Q: The target is a DUF403 domain-containing protein from Bradyrhizobium.

Target sequence: MHRYVARANVDHYLEILKDTNLTTQRRSTTIALLIAELDKLGEDGEHLEFAETKVAGSRQLVAQAASRRDSLALGTSEREDAERRLIHLENVHTVLDDFCHRLRHRIGSRPA

Starting minibinder sequence: SSDIVSKEIRDLVKESYEKIKAAKSDEEKDEVANEVIFGAQDLADSANEKQSEFLDELIAELAKVKMGEADLFDVLDKMVKKAEKL

A: All structures and binding effects here are computer predictions, not measurements.

Q: What does Asp56Pro, in helix 3 of the binder, do?

A: It makes the design far inferior to the start by the score. Asp56 forms a salt bridge with target Arg26, and with proline the binder cannot be placed reliably. Proline removes the negative charge and tends to disrupt helices, so either effect could be responsible.

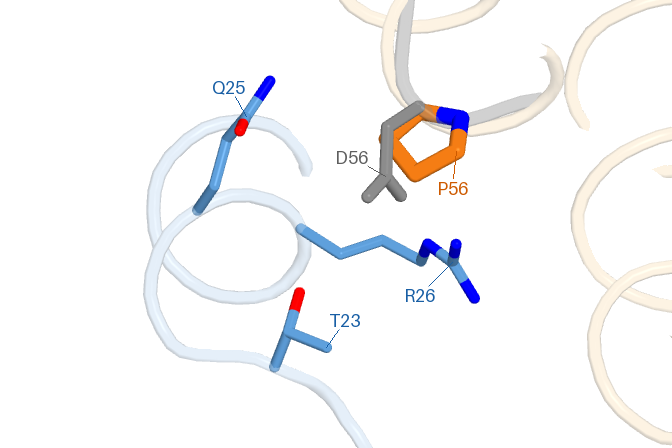
Asp56Pro overlaid on the earlier design's pose near target Thr23, Gln25 and Arg26, with the old side chain gray, the new one orange and target residues blue. Dashes in these pictures mark polar contacts in a single prediction; the description keeps to bonds found in a majority of the models.

Q: And Asp56Asn at the same position?

A: By the score, this variant is also far inferior, and its binding pose is uncertain. Asparagine is nearly the same size as aspartate but neutral, which suggests that the charge facing target Arg26 matters. The starting design remains the template, meaning the best design so far, on which each variant is built.

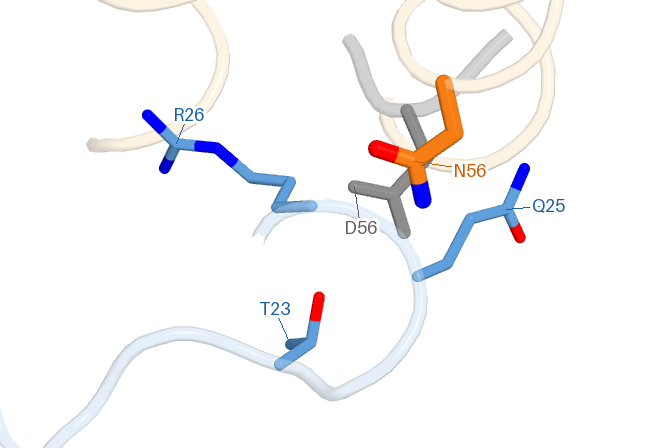
Asp56Asn beside target Thr23, Gln25 and Arg26.

Q: How does Phe38Tyr, in binder helix 2, fare?

A: It is far inferior by the score. Phe38 rests against target Asn9, His12, Tyr13 and Ile16. Tyrosine adds only a hydroxyl to that ring, yet no dependable complex emerges, so there are no new contacts to explain the drop.

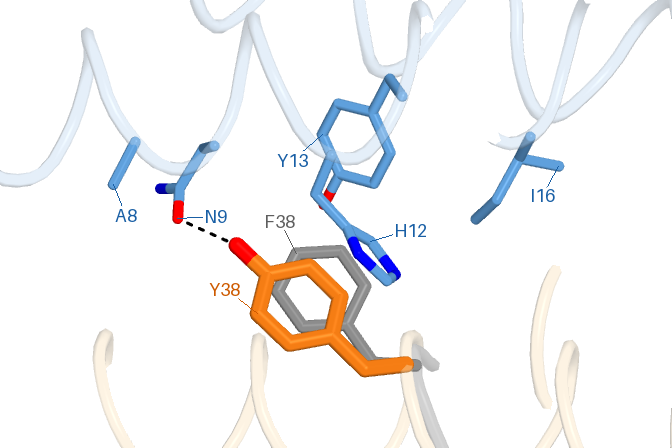
Phe38Tyr with target Ala8, Asn9, His12, Tyr13 and Ile16.

Q: What about Phe38Leu?

A: The score puts it as far inferior to the template. Leucine is still hydrophobic, but it is smaller and branched where phenylalanine offers a flat ring to the patch around target His12. The prediction settles on no clear pose, leaving the cause open.

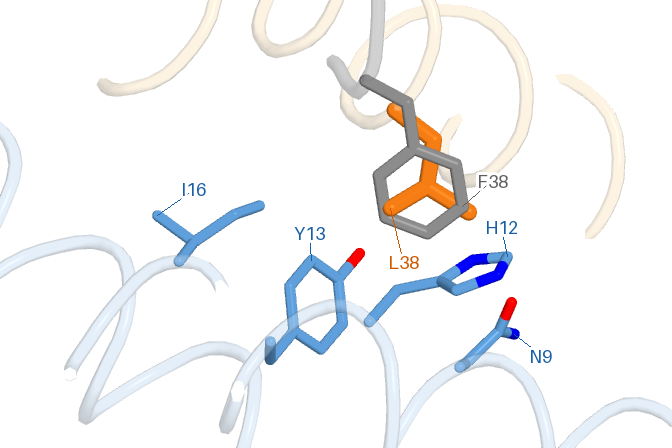
Phe38Leu with target Asn9, His12, Tyr13 and Ile16.

Q: What happens with Ile59Leu in binder helix 3?

A: This variant is superior by the score and becomes the template. Ile59 only grazes target Arg26, Thr29 and Leu33, and leucine grazes just Arg26 and Thr29. More changes nearby: binder Gln41 shifts its hydrogen bond from target Thr30 to His12, and binder Asp56 settles against target Gln25. Binder Asp30 is no longer close to the like charge of target Glu37, although binder Asn34 loses its hydrogen bond to target Tyr13. Leucine may help by subtly changing how the helices sit on the target.

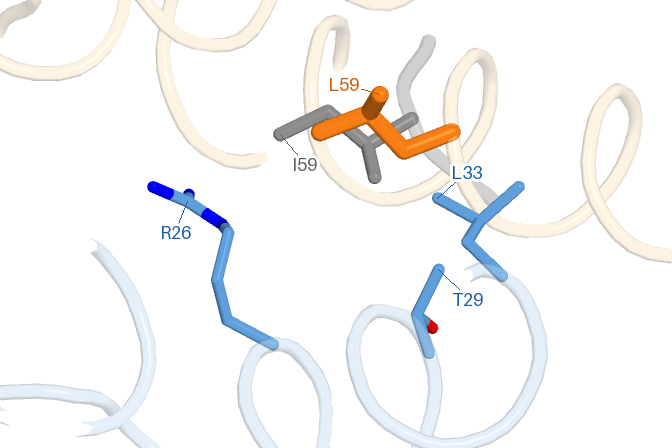
Ile59Leu near target Arg26, Thr29 and Leu33.

Q: With Leu59 in place, how does Ile37Leu in helix 2 compare?

A: It comes out far inferior by the score. Ile37 nestles against target Tyr13 and Leu33, whereas the leucine variant has no trustworthy pose. The two side chains are isomers, so this hydrophobic spot seems sensitive to where the chain branches.

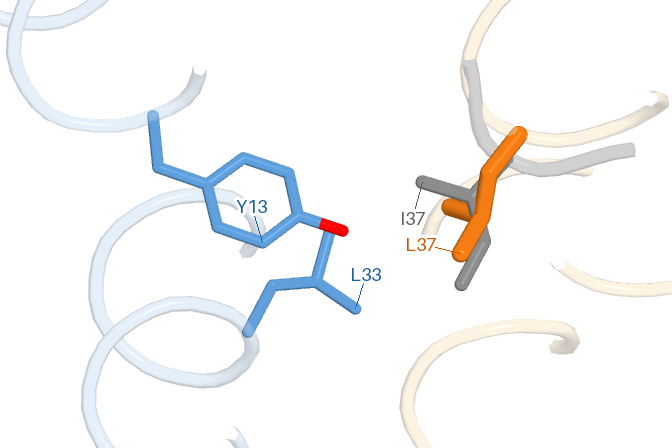
Ile37Leu beside target Tyr13 and Leu33.

Q: What does Asp56Gly do to this template?

A: The result is far inferior by the score, with no reliable placement of the binder. Glycine has no side chain to take over the packing against target Gln25 or the salt bridge with Arg26, and it can loosen a helix. Loss of charge is what it shares with proline and asparagine, making that the likeliest common cause.

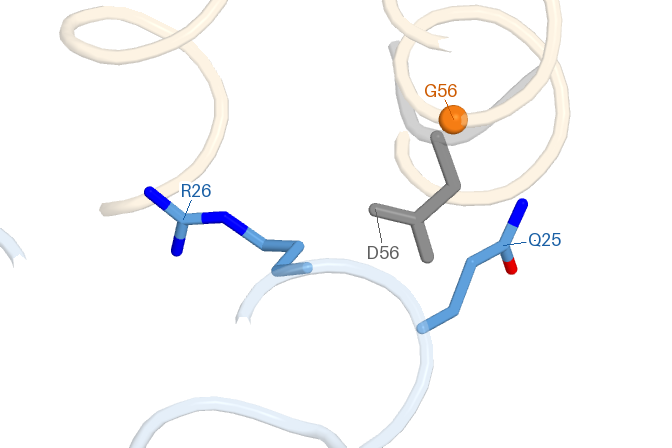
Asp56Gly beside target Gln25 and Arg26.

Q: How about Phe38Val?

A: Valine is far inferior by the score. In this template the phenylalanine ring touches target Asn9, His12 and Tyr13, while the short, branched valine reaches only His12. That loss need not be the whole cause.

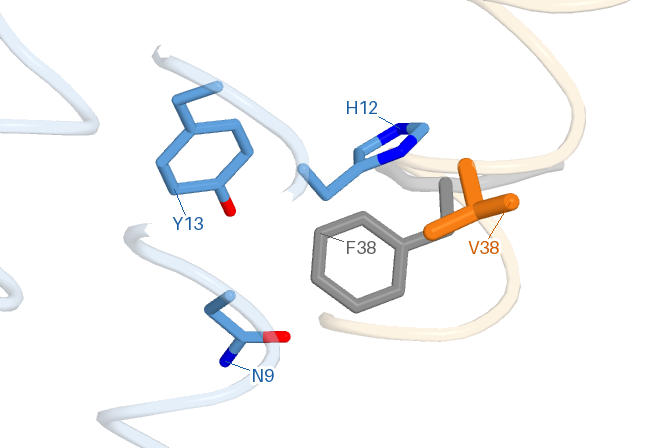
Phe38Val with target Asn9, His12 and Tyr13.

Q: And Phe38Thr?

A: It is about level with the template by the score and is not carried forward. Threonine gives up the ring's packing and makes no lasting target contact, while binder Glu27 gains one with target His2, which might compensate. Since threonine and valine are similar in size, lost packing alone cannot explain the outcomes at position 38.

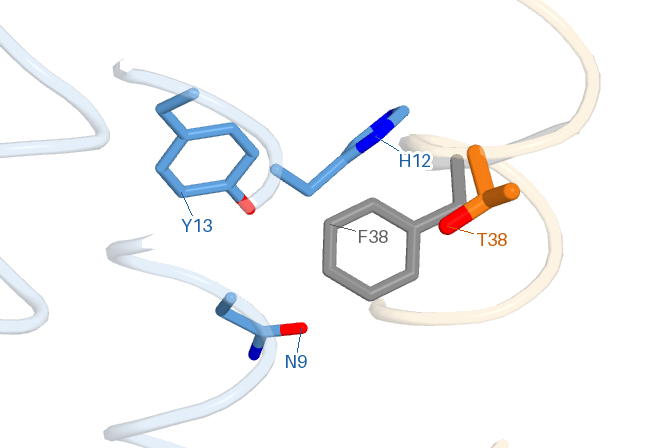
Phe38Thr with target Asn9, His12 and Tyr13.

Q: What does Phe38Tyr give on the Leu59 template?

A: Here it is superior by the score, and Tyr38 joins the template. The ring lies against target Asn9 and His12, giving up contact with Tyr13 but adding a hydrogen bond to Asn9. An aromatic ring with a polar tip plausibly suits these polar neighbours. The same replacement is far inferior alongside binder Ile59, so its value depends on the rest of the design.

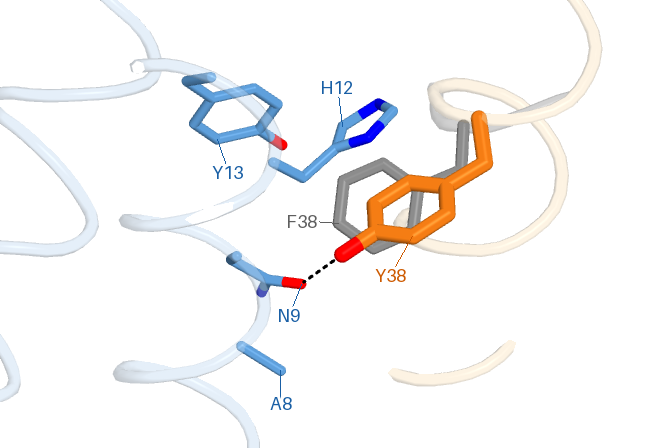
Phe38Tyr with target Ala8, Asn9, His12 and Tyr13.

Q: What is the effect of Ile37Val?

A: The variant is inferior by the score. Valine keeps the contacts with target Tyr13 and Leu33 and branches as isoleucine does, but with one carbon fewer it probably fills the space less well. Ile37 stays.

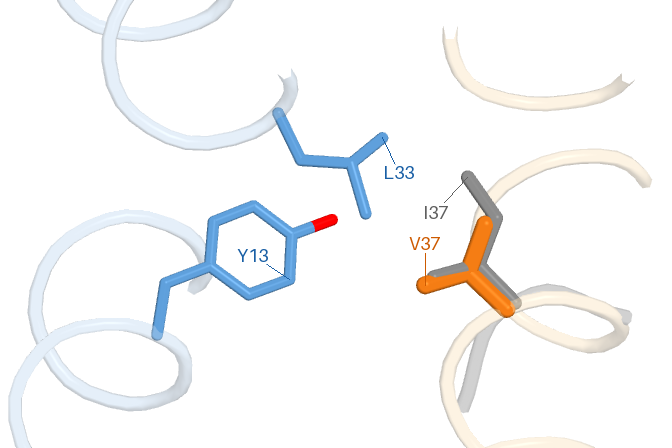
Ile37Val beside target Tyr13 and Leu33.

Q: How does Asp30Glu in binder helix 2 turn out?

A: The score is essentially unchanged, so the template keeps Asp30. Both acids form a salt bridge with target Lys40. The longer glutamate also comes near the negatively charged target Glu37, with no evident net cost.

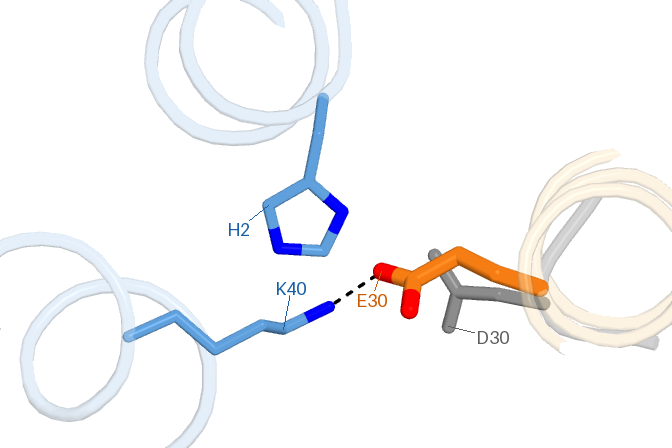
Asp30Glu near target His2 and Lys40.

Q: What about Tyr38Ile?

A: By the score, it is far inferior. Isoleucine still touches target His12 but loses both the packing and the hydrogen bond with Asn9. As with valine and leucine, hydrophobic character alone appears insufficient here.

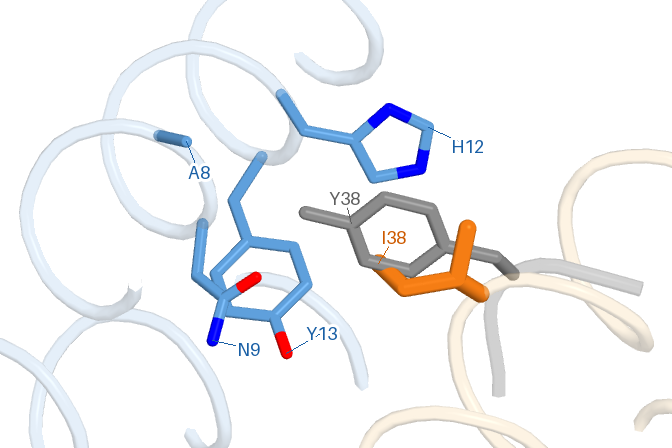
Tyr38Ile with target Ala8, Asn9, His12 and Tyr13.

Q: What comes of Lys66Ile in binder helix 3?

A: That replacement is far inferior by the score. Lys66 leans on target Leu33 and forms a salt bridge with Glu37, despite lying near the positive target Lys40. Isoleucine would remove that repulsion but also the salt bridge, and the complex is no longer predicted with confidence.

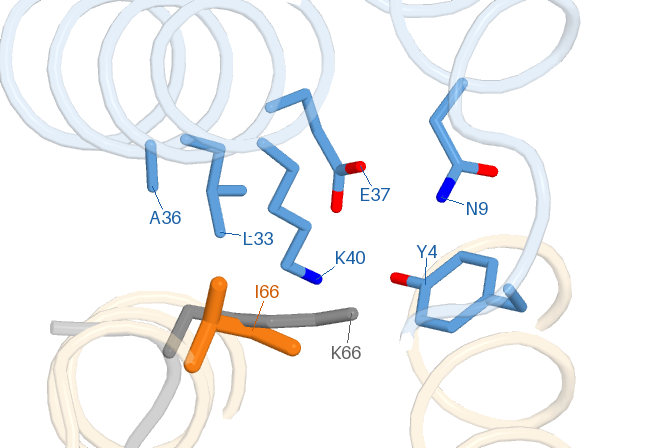
Lys66Ile with target residues including Leu33, Ala36, Glu37 and Lys40.

Q: And Leu59Val?

A: Valine proves far inferior by the score. Leu59 only brushes target Arg26 and Thr29, while valine sits against Thr29. Binder Tyr38 gains contact with target Tyr13, and binder Asp56 moves its packing from target Gln25 to Arg26. These contacts do not explain the drop. One possibility is that valine and isoleucine, both branched next to the backbone, suit this helix less well than leucine.

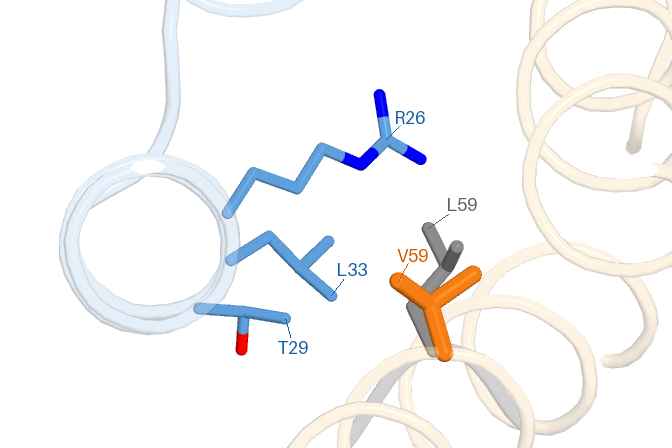
Leu59Val near target Arg26, Thr29 and Leu33.

Q: How does Tyr38Asn compare?

A: It is far inferior to the template by the score. Asparagine hydrogen-bonds to target His12, but the ring's packing and its bond to target Asn9 disappear. Binder Gln41 also loses its own hydrogen bond to His12, so the new bond may merely displace an existing one.

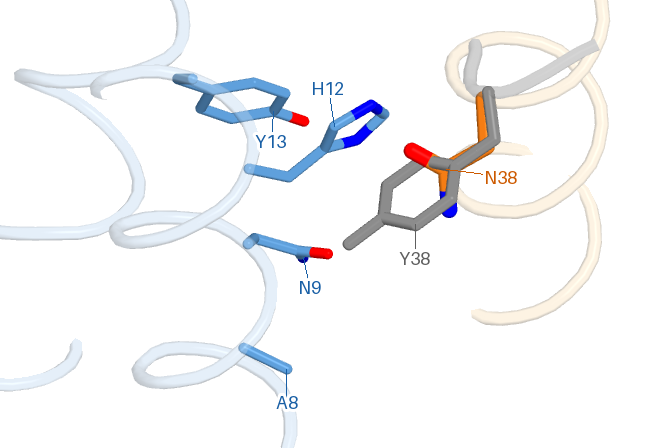
Tyr38Asn with target Ala8, Asn9, His12 and Tyr13.

Q: What does Lys66Leu do?

A: It leaves the design far inferior by the score, without a well-defined pose. Leucine generally suits helices and could in principle pack against target Leu33, but like isoleucine it cannot pair with target Glu37. Together, these variants suggest that lysine's charge matters.

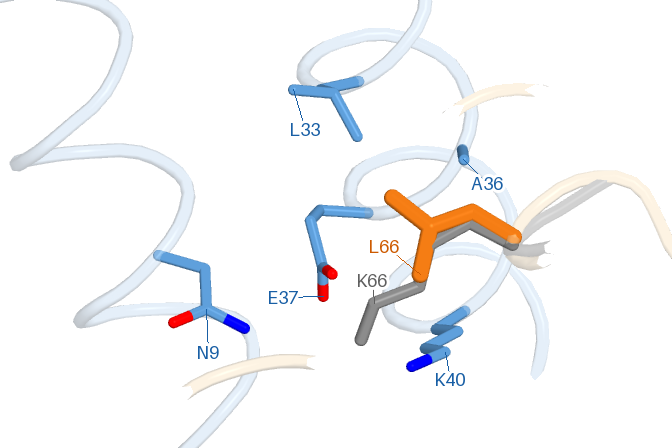
Lys66Leu overlaid on the earlier design's pose, with target Asn9, Leu33, Ala36, Glu37 and Lys40.

Q: What about Gln41Phe in binder helix 2?

A: By the score this variant is superior, and it becomes the template. Gln41 hydrogen-bonds to target His12 and touches Tyr13 and Ile16. Phenylalanine gives up that bond but spreads across target His12, Tyr13, Ile16, Arg26, Thr30 and Leu33. Burying a large ring in this partly hydrophobic patch probably outweighs the losses, which include binder Tyr38's packing and hydrogen bond with target Asn9.

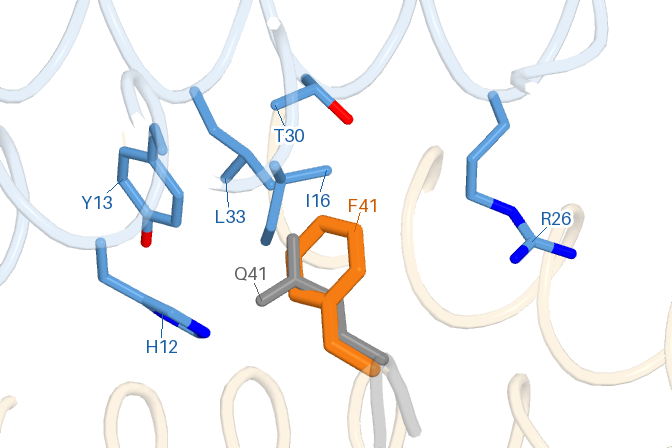
Gln41Phe among target His12, Tyr13, Ile16, Arg26, Thr30 and Leu33.

Q: And Ala44Leu, a turn further along that helix?

A: It roughly ties with the template by the score, so Ala44 stays. Alanine scarcely reaches target Arg26, and leucine packs against it. However, binder Phe41 loses contact with that arginine and binder Asp56 with target Gln25, so gain and loss may cancel.

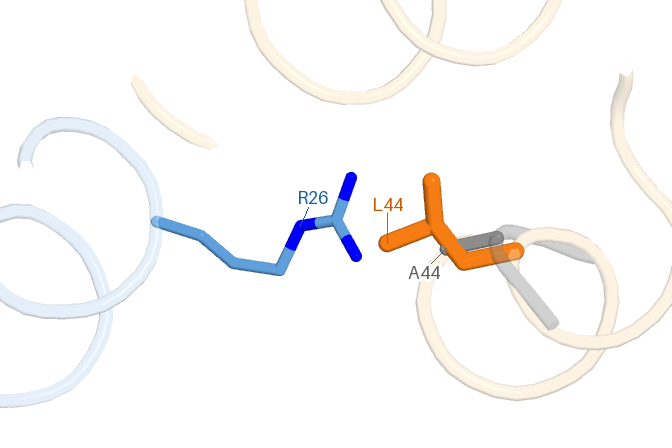
Ala44Leu beside target Arg26.

Q: Which design is best overall?

A: It is the one carrying Ile59Leu, Phe38Tyr and Gln41Phe. It is far superior to the start by the score, and its interface is predicted with confidence.

Final sequence: SSDIVSKEIRDLVKESYEKIKAAKSDEEKDEVANEVIYGAFDLADSANEKQSEFLDELLAELAKVKMGEADLFDVLDKMVKKAEKL

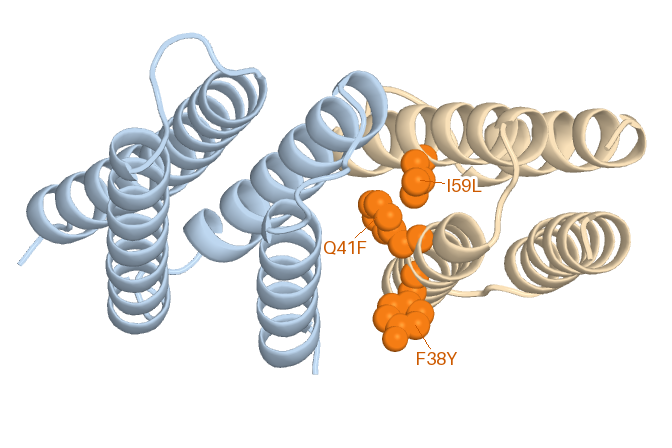
The whole final complex, with the target pale blue, the binder pale orange and the side chains from Phe38Tyr, Gln41Phe and Ile59Leu as orange spheres.

Q: What does this target want from a binder?

A: The predictions favor a hydrophobic centre flanked by salt bridges. At the centre, binder Phe41 covers the patch around target Tyr13, Ile16 and Leu33. Binder Ile37 fits against Tyr13 and Leu33, and binder Ala63 also touches Leu33. Around them, binder Asp56 pairs with target Arg26, binder Lys66 with target Glu37, and either acid at binder position 30 with target Lys40.

They also favor leucine at binder position 59, although it hardly meets the target. With that leucine present, tyrosine is preferred at position 38. In the final model its ring lies against target His12, while binder Asn34 supplies the hydrogen bond to target Asn9.

For predicted binding, the replacements to avoid are uncharged residues at binder position 56, aliphatic residues at 66, leucine or valine at 37, and valine at 59. Position 38 follows no simple size rule: threonine is tolerated in place of phenylalanine, but the predictions disfavor leucine, valine, isoleucine and asparagine.